# Design review: a nanobody against ribonuclease P protein

The target is the ribonuclease P protein component from Alcaligenaceae.

Target sequence: MSGAKFPKSARLLRPNEFTQALRGKRIGRGAFFMLNRYIHYSAPDSSARLGLVIAKRHAPKAASRNAIKRVIRESFRVRRHELAPGDYVVRLHCKIPACSLTELKKITRQELDSLFDSAK

Starting nanobody (VHH), numbered sequentially along the chain: QLQLVETGGGLVKPGGSLRLSCVVSGFIFDQALTAWVRQAPGKELEWVSSIIQDADVIYYEDSVKGRFTISTDNAKNTLYLQMSSLKPEDTAVYYCARLELEPPFWIYWGQGTQVTVSS

Modelled complex:
């Protein structure tokens, strides 16, 4: 049986909520990724939701951006119900290193696992 | 200076189509949320659609899904909204908005363009 999908309810899509999360508290900074959170105290069904900003100027290849996004979503998915309620945005804040996709995935997973675990 | 200029509004019959354009001039960040926001007479501002190119995120308000399409042309610094199957309730002033995705996360607004859907 495959693992659970990343549901639509866990995705941060509405622009006003996305901007609130971006302007929210910086709750973690890694070598490559920034983590911000906004507590949506006005929402009656609070749960952790995720938005991603993986800029093309920092990760020019689509394959790299897709790999990063998948790894971040998986790291979030397995921790989602342990995270404090709120809207989380992960932003790639600098250029990725020149490396294989395999190494990029490892770097991304290690950093995001740490960032999300610290956010609990 | 950063400016946003909307064009393409006008009067159209129900079921018709319009394409709105927003030309962004001045300093351009490669990370931004760009959006169409509308205000119908006597109503609050309503986010219609937005796009974050670098995140591959596109948002549509439920009442416009399937009828409106947001897109960009980065070479021309232009945001588009292709509107089809227009309804009287789409009548509003449509604004282009740009949010920078790096601190301090400034928001810039255009002056708006009128869309009127009427028989």
């Amino acid at each position: 049986m495959s693992g659970a999908k990343f549901p639509k309810s866990a995705r941060l899509l509405r622009p006003n909520e996305f901007t609130q999360a971006l302007r929210g508290k910086r709750i973690g900074r890694g070598a490559f990724f920034m983590l911000n959170r906004y507590i949506h105290y006005s929402a009656p069904d609070s749960s952790a939701r995720l938005g991603l900003v993986i800029a093309k100027r920092h990760a020019p290849k689509a394959a790299s951006r897709n790999a990063i996004k998948r790894v971040i979503r998986e790291s979030f998915r397995v921790r989602r119900h342990e995270l404090a309620p709120g809207d989380y945005v992960v932003r790639l804040h600098c250029k990725i290193p020149a490396c294989s996709l395999t190494e990029l995935k490892k770097i991304t997973r290690q950093e995001l696992d740490s960032l999300f675990d610290s956010a609990k | 200076q950063l400016q946003l200029v909307e064009t393409g509004g006008g009067l159209v019959k129900p079921g018709g189509s319009l394409r709105l354009s927003c030309v962004v001039s001045g300093f351009i960040f490669d990370q931004a949320l760009t959006a169409w926001v509308r205000q119908a007479p006597g109503k609050e501002l309503e986010w219609v659609s937005s796009i974050i190119q670098d995140a591959d995120v596109i948002y549509y308000e439920d009442s416009v899904k399937g009828r409106f399409t947001i897109s960009t042309d980065n070479a021309k610094n232009t945001l588009y909204l292709q509107m089809s199957s227009l309804k009287p309730e789409d009548t509003a002033v449509y604004y282009c908005a740009r949010l920078e995705l790096e601190p301090p996360f400034w928001i810039y607004w255009g002056q708006g363009t009128q869309v009127t859907v009427s028989s």

All structures and binding effects here, however plausible, are computed predictions rather than measurements.

## CDR3 and the target's arginines

The edit p.Phe105Met versus the baseline, at this point the starting design: the advantage in predicted binding goes to the baseline. The binder's Phe105 rests against target Leu22 and Arg23, and its backbone hydrogen-bonds to Arg23. The methionine candidate has no reliably modelled pose, so one can only infer that a flexible chain replaces the ring poorly.

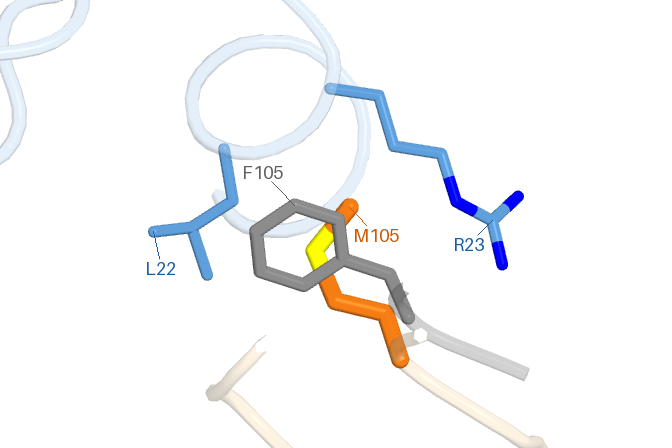
The edit p.Phe105Met beside target Leu22 and Arg23, with the old side chain gray, the new one orange and target residues blue. Dashes in these pictures mark polar contacts in a single prediction; the text goes by what most predictions agree on, which may be fewer bonds.

As a result of p.Trp106Arg, predicted affinity holds about level, and the baseline stays. Tryptophan and arginine alike only graze target Arg23, which may be why so different a side chain matters so little.

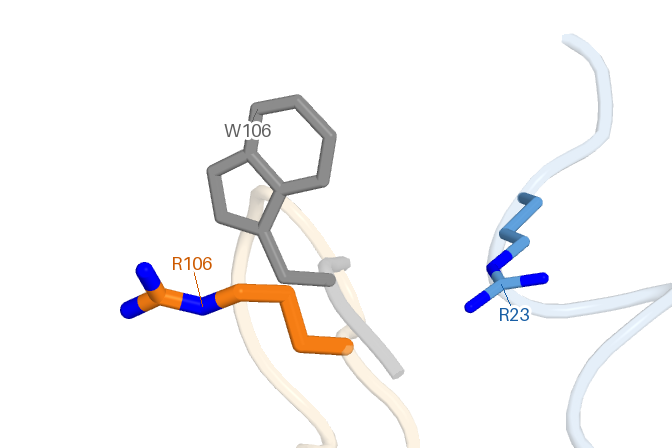
The edit p.Trp106Arg beside target Arg23.

The predicted affinity conferred by p.Glu102Arg trails that of the baseline. The binder's Glu102 forms a salt bridge with target Arg57, whereas the candidate cannot be placed with confidence. Reversing the charge probably turns attraction into repulsion on this basic surface.

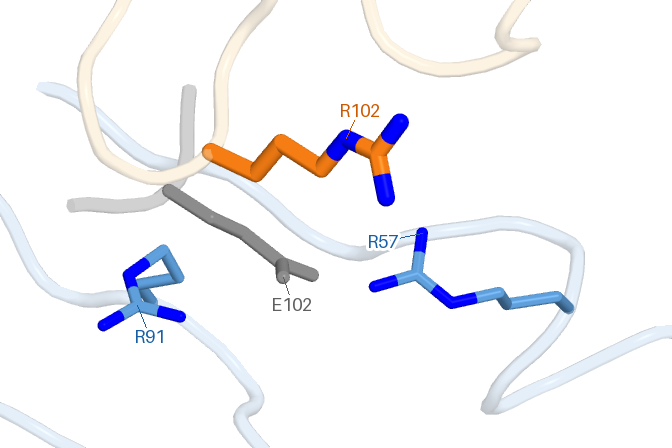
The edit p.Glu102Arg with target Arg57 and Arg91.

## CDR2 and CDR3 along the basic surface

Introducing p.Asp56Asn into the binder decreases its predicted affinity. Asp56, in CDR2, makes a salt bridge with target Lys69, and no dependable pose emerges for the candidate. Asparagine is similar in size but neutral, which suggests that the charge is what counts.

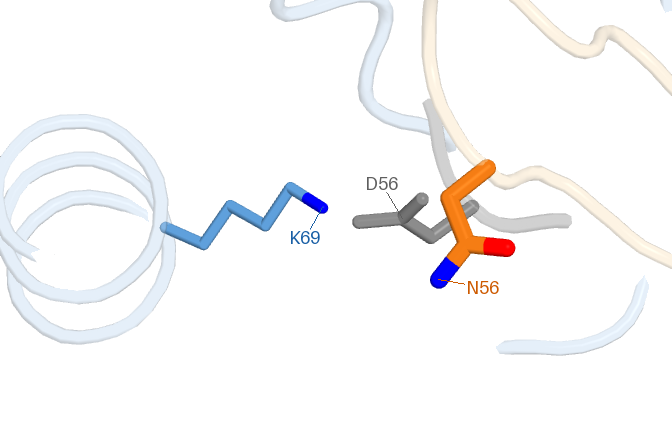
The edit p.Asp56Asn near target Lys69.

Between p.Pro103Asp and the baseline, predicted binding favors the baseline. Pro103, in CDR3, hardly reaches target Arg91 and the candidate's placement is uncertain, so contacts do not explain the loss. Proline restricts the backbone and may help hold the loop in shape.

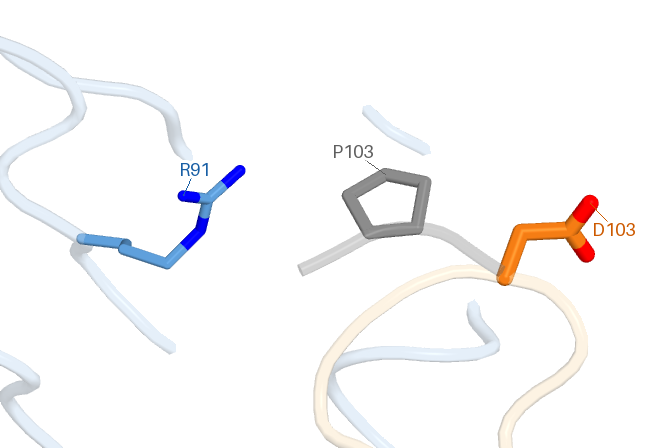
The edit p.Pro103Asp near target Arg91.

As a result of p.Phe105His, predicted affinity increases, and this candidate becomes the baseline. Histidine keeps phenylalanine's packing on target Leu22 and Arg23 and the backbone hydrogen bond to Arg23, while adding a hydrogen bond to the Leu22 backbone. A flat ring with polar nitrogens seems to suit this spot better than phenylalanine or methionine.

Elsewhere, binder Trp47 meets target Asn16, and binder Asp54 gains a backbone-to-backbone hydrogen bond with target Lys56 and a bond to the Arg57 backbone. The salt bridge from binder Asp56 to target Lys69 is lost.

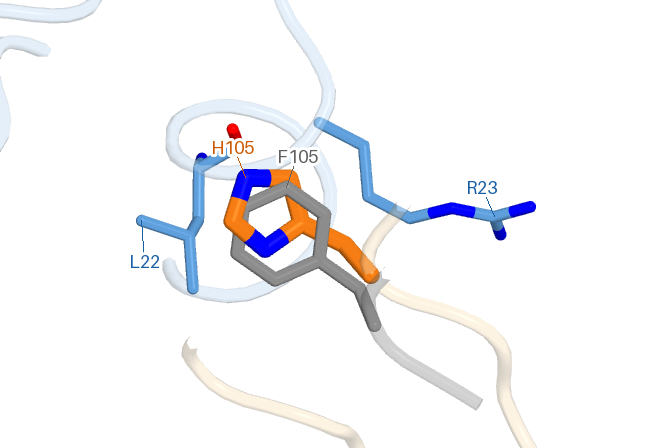
The edit p.Phe105His with target Leu22 and Arg23.

The modelled affinity conferred by p.Asp54Tyr falls short of the baseline's. Asp54, in CDR2, packs against target Lys56, hydrogen-bonds to the backbone of Lys56 and Arg57, and pairs with the charge of Arg57. The candidate yields no trustworthy pose. A bulky, neutral ring presumably cannot reproduce this compact polar network.

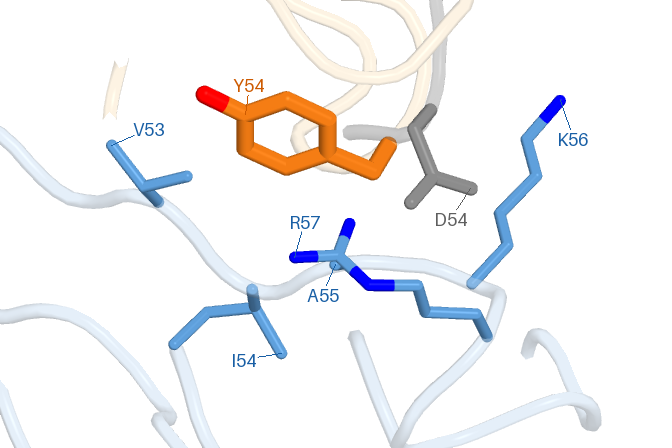
The edit p.Asp54Tyr, laid onto the earlier design's pose, with target Val53 through Arg57.

## CDR1 and CDR3 around target Phe18 and Leu22

Introducing p.Leu33Val into CDR1 greatly increases predicted affinity, and the edit is carried forward. Leucine packs against target Phe18, while the shorter valine only brushes Phe18 and Leu22. Binder Trp47 now reaches target Thr19, and binder Tyr59 reaches Phe18, although binder Ser50 and His105 lose their packing on target Pro15 and Leu22, respectively. Valine's own contacts do not explain the gain; a smaller residue may let its neighbors settle against the target helix.

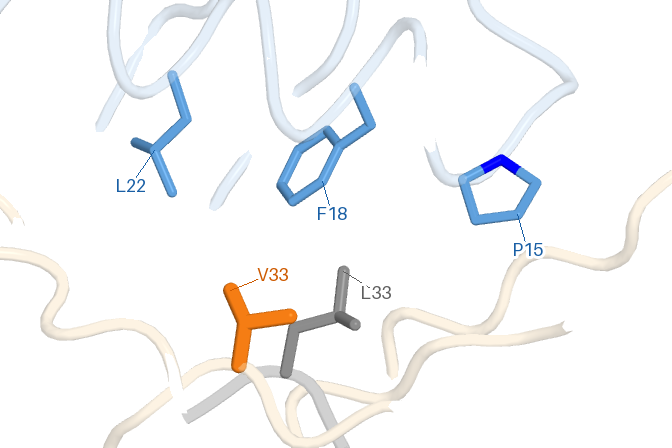
The edit p.Leu33Val with target Pro15, Phe18 and Leu22.

With p.His105Phe set against the new baseline, the advantage in predicted binding lies heavily with the baseline. His105 packs on target Arg23 and bonds to it through the binder backbone, while the phenylalanine candidate has no credible pose. Histidine's hydrogen bond to target Leu22 is not seen in this baseline, so that bond is unlikely to be the whole reason for the preference.

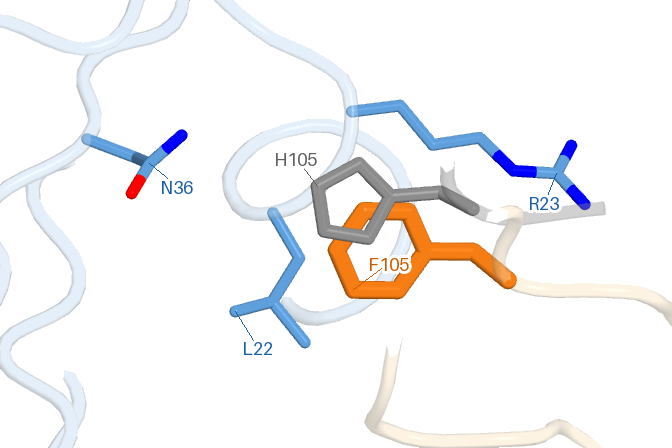
The edit p.His105Phe with target Leu22, Arg23 and Asn36.

As a result of p.Leu101Trp, predicted affinity drops sharply. Leu101, in CDR3, lies against target Leu22 and Arg91, and its backbone hydrogen-bonds to Arg91. Tryptophan keeps that packing and also reaches target Val53, but the hydrogen bond disappears. The large ring may push the loop's backbone out of position.

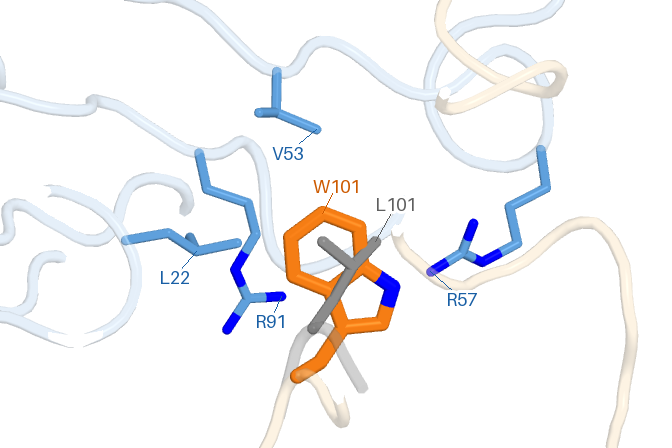
The edit p.Leu101Trp with target Leu22, Val53, Arg57 and Arg91.

## CDR2 and CDR3 on the target's helix and strand

The predicted affinity conferred by p.Ser50Leu far exceeds that of the baseline, which this candidate replaces. Ser50, in CDR2, scarcely touches target Pro15, whereas leucine packs on both Pro15 and Phe18. It probably fills a hydrophobic space that the small, polar serine leaves open. Binder His105 also regains its packing and hydrogen bond with target Leu22.

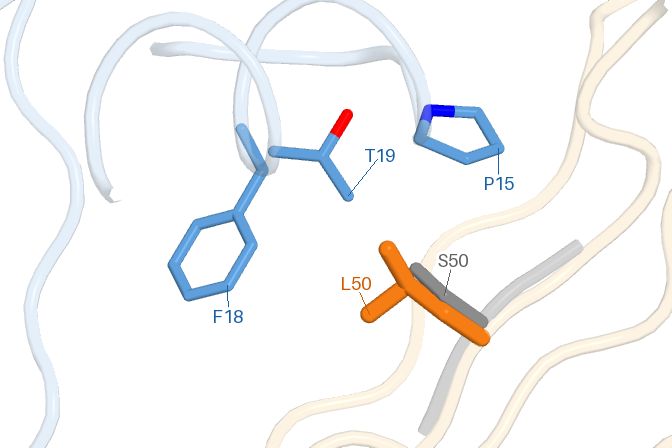
The edit p.Ser50Leu with target Pro15, Phe18 and Thr19.

Introducing p.His105Phe into this baseline decreases predicted affinity. Phenylalanine retains the packing and backbone hydrogen bond with target Arg23, but loses both of histidine's interactions with Leu22. This supports a role for the polar ring, and histidine is preferred in every background where the two are compared.

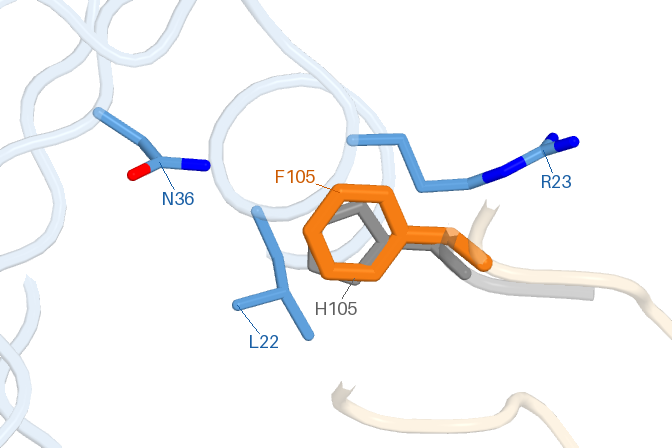
The edit p.His105Phe beside target Leu22, Arg23 and Asn36.

The edit p.Ala55Leu versus the baseline: a large advantage to the baseline in predicted binding. The binder's Ala55, in CDR2, sits against target Val53, and leucine extends the contact to the target's Ile54 and Ala55. Binder Asp54 shifts its packing from target Lys56 to target Ala55, while binder Leu50 loses target Phe18 and binder Ile52 loses Val53. Despite new hydrogen bonds to the target backbone, the added bulk appears to unseat CDR2.

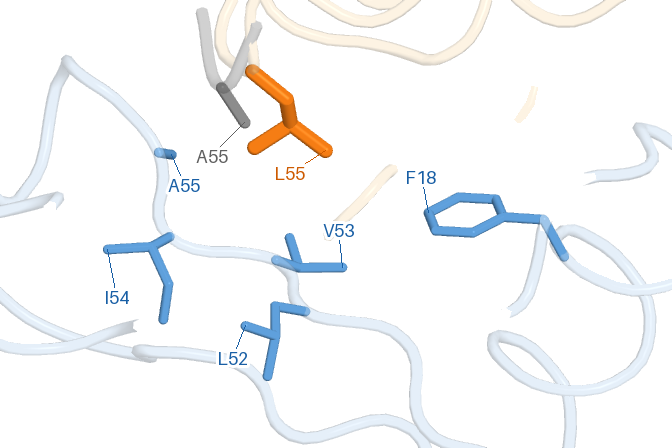
The binder edit p.Ala55Leu with target Phe18 and Leu52 through Ala55.

As a result of p.Leu99Arg, computed affinity decreases. Leu99, in CDR3, packs against target Thr19, Leu22 and Arg23. Arginine hydrogen-bonds to Thr19, but gives up Leu22 and puts a positive charge beside Arg23. Repulsion may disturb the loop, since binder His105 loses its hydrogen bonds and binder Leu101 stops packing on target Arg91.

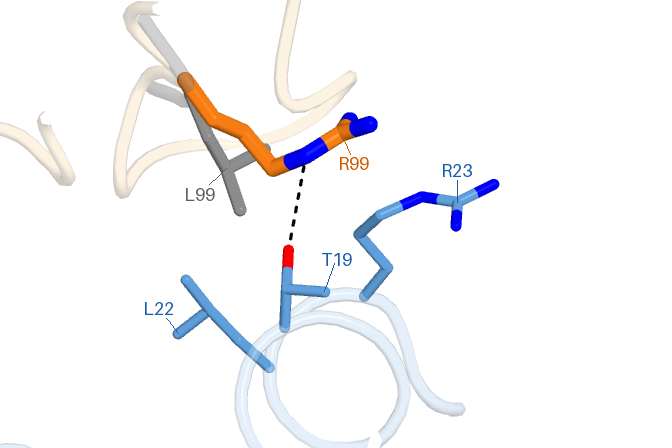
The edit p.Leu99Arg with target Thr19, Leu22 and Arg23.

The predicted affinity conferred by p.Leu50Phe trails the baseline's by a wide margin. Phenylalanine keeps leucine's contacts with target Pro15 and Phe18 and adds Thr19. Its neighbors gain some contacts, but binder Ile52 comes off Phe18 and binder Tyr59 off target Arg14. The likely reading is that serine underfills this space and phenylalanine crowds it.

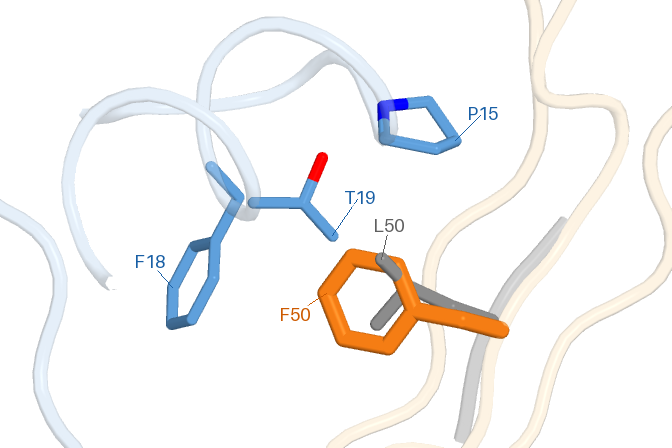
The edit p.Leu50Phe with target Pro15, Phe18 and Thr19.

Introducing p.Ile52Phe into CDR2 greatly decreases predicted affinity. Isoleucine spans target Phe18 and Val53, whereas phenylalanine lies on target Val53 and Ala55. Binder Val57 picks up Phe18, but binder Asp54 loses its packing on target Lys56 and Arg57 and its hydrogen bond to the Arg57 backbone. The ring seems to fit only at the expense of that polar network.

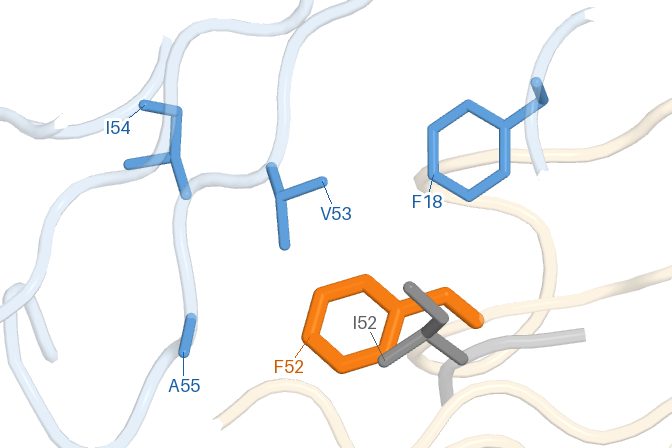
The edit p.Ile52Phe with target Phe18, Val53, Ile54 and Ala55.

## The target loop at Lys56 and Arg57

Between p.Asp56Ile and the baseline, predicted binding strongly favors the baseline. Binder Asp56 now forms a salt bridge with target Lys56, and the isoleucine candidate cannot be positioned reliably. As with asparagine, removing the negative charge is the probable cause, although the partner lysine differs.

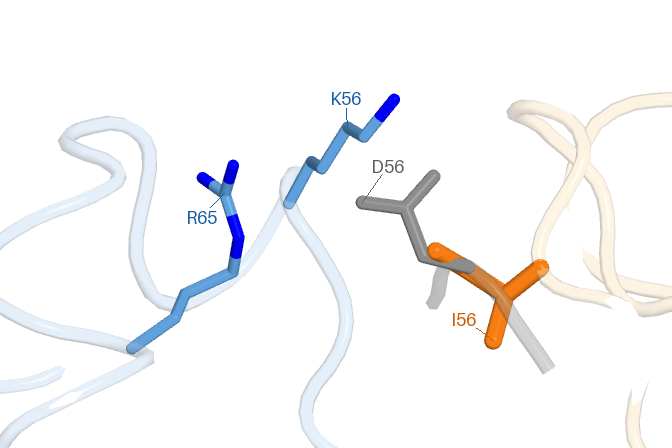
The edit p.Asp56Ile, laid onto the earlier design's pose, with target Lys56 and Arg65.

With p.Gln31Glu, predicted affinity roughly holds, and the edit is not carried forward. Either side chain at this CDR1 position rests against target Arg57, and the candidate adds a contact between the binder's Ala55 and the target's Ala55. Glutamate forms no salt bridge in the model, which may explain why its charge brings no clear benefit.

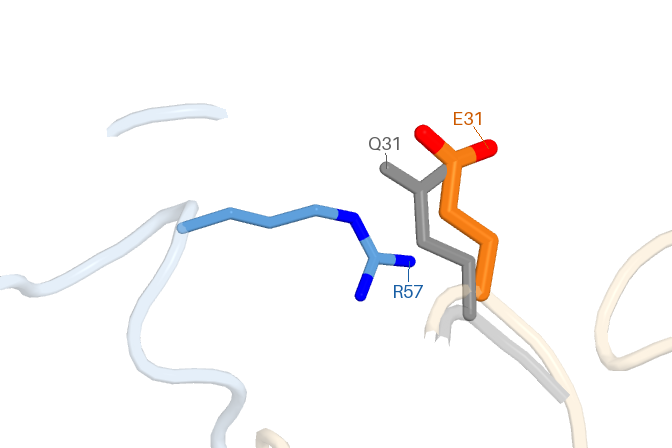
The edit p.Gln31Glu beside target Arg57.

## The whole interface

The best design overall carries p.Leu33Val, p.Ser50Leu and p.Phe105His. Its predicted binding is far better than that of the starting design, and its interface is modelled with confidence.

Final sequence: QLQLVETGGGLVKPGGSLRLSCVVSGFIFDQAVTAWVRQAPGKELEWVSLIIQDADVIYYEDSVKGRFTISTDNAKNTLYLQMSSLKPEDTAVYYCARLELEPPHWIYWGQGTQVTVSS

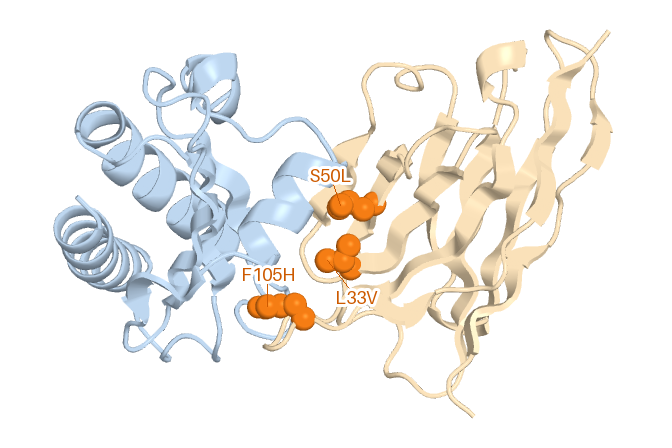
The final complex, with the target pale blue, the binder pale orange and the side chains that differ from the start as orange spheres.

Over the target's hydrophobic patch of Pro15, Phe18, Leu22 and Val53, the predictions favor aliphatic side chains of closely matched size. Binder Leu50, Ile52, Ala55, Leu99 and Leu101 provide this packing, with a compact Val33 beside them. Binder Trp47 and Tyr59 extend the contact, though no candidate tests them.

Around that patch, the predictions favor acidic and polar residues. Binder Asp54 and Asp56 engage the target's Lys56 and Arg57 loop, binder Glu102 pairs with target Arg91 in the final model, and the untested framework Asp62 pairs with target Arg14. Histidine is the preferred residue at binder position 105, facing target Leu22 and Arg23, and proline is worth keeping at 103. Positions 31 and 106 tolerate the edits tried.

The predictions argue against larger aromatics at binder positions 50, 52 and 101, extra bulk at 55, loss of the acid at 54 or 56, and arginine at 99 or 102. A side chain that touches more of this target can still lower predicted affinity, so each edit is best judged together with the packing and hydrogen bonds that survive around it.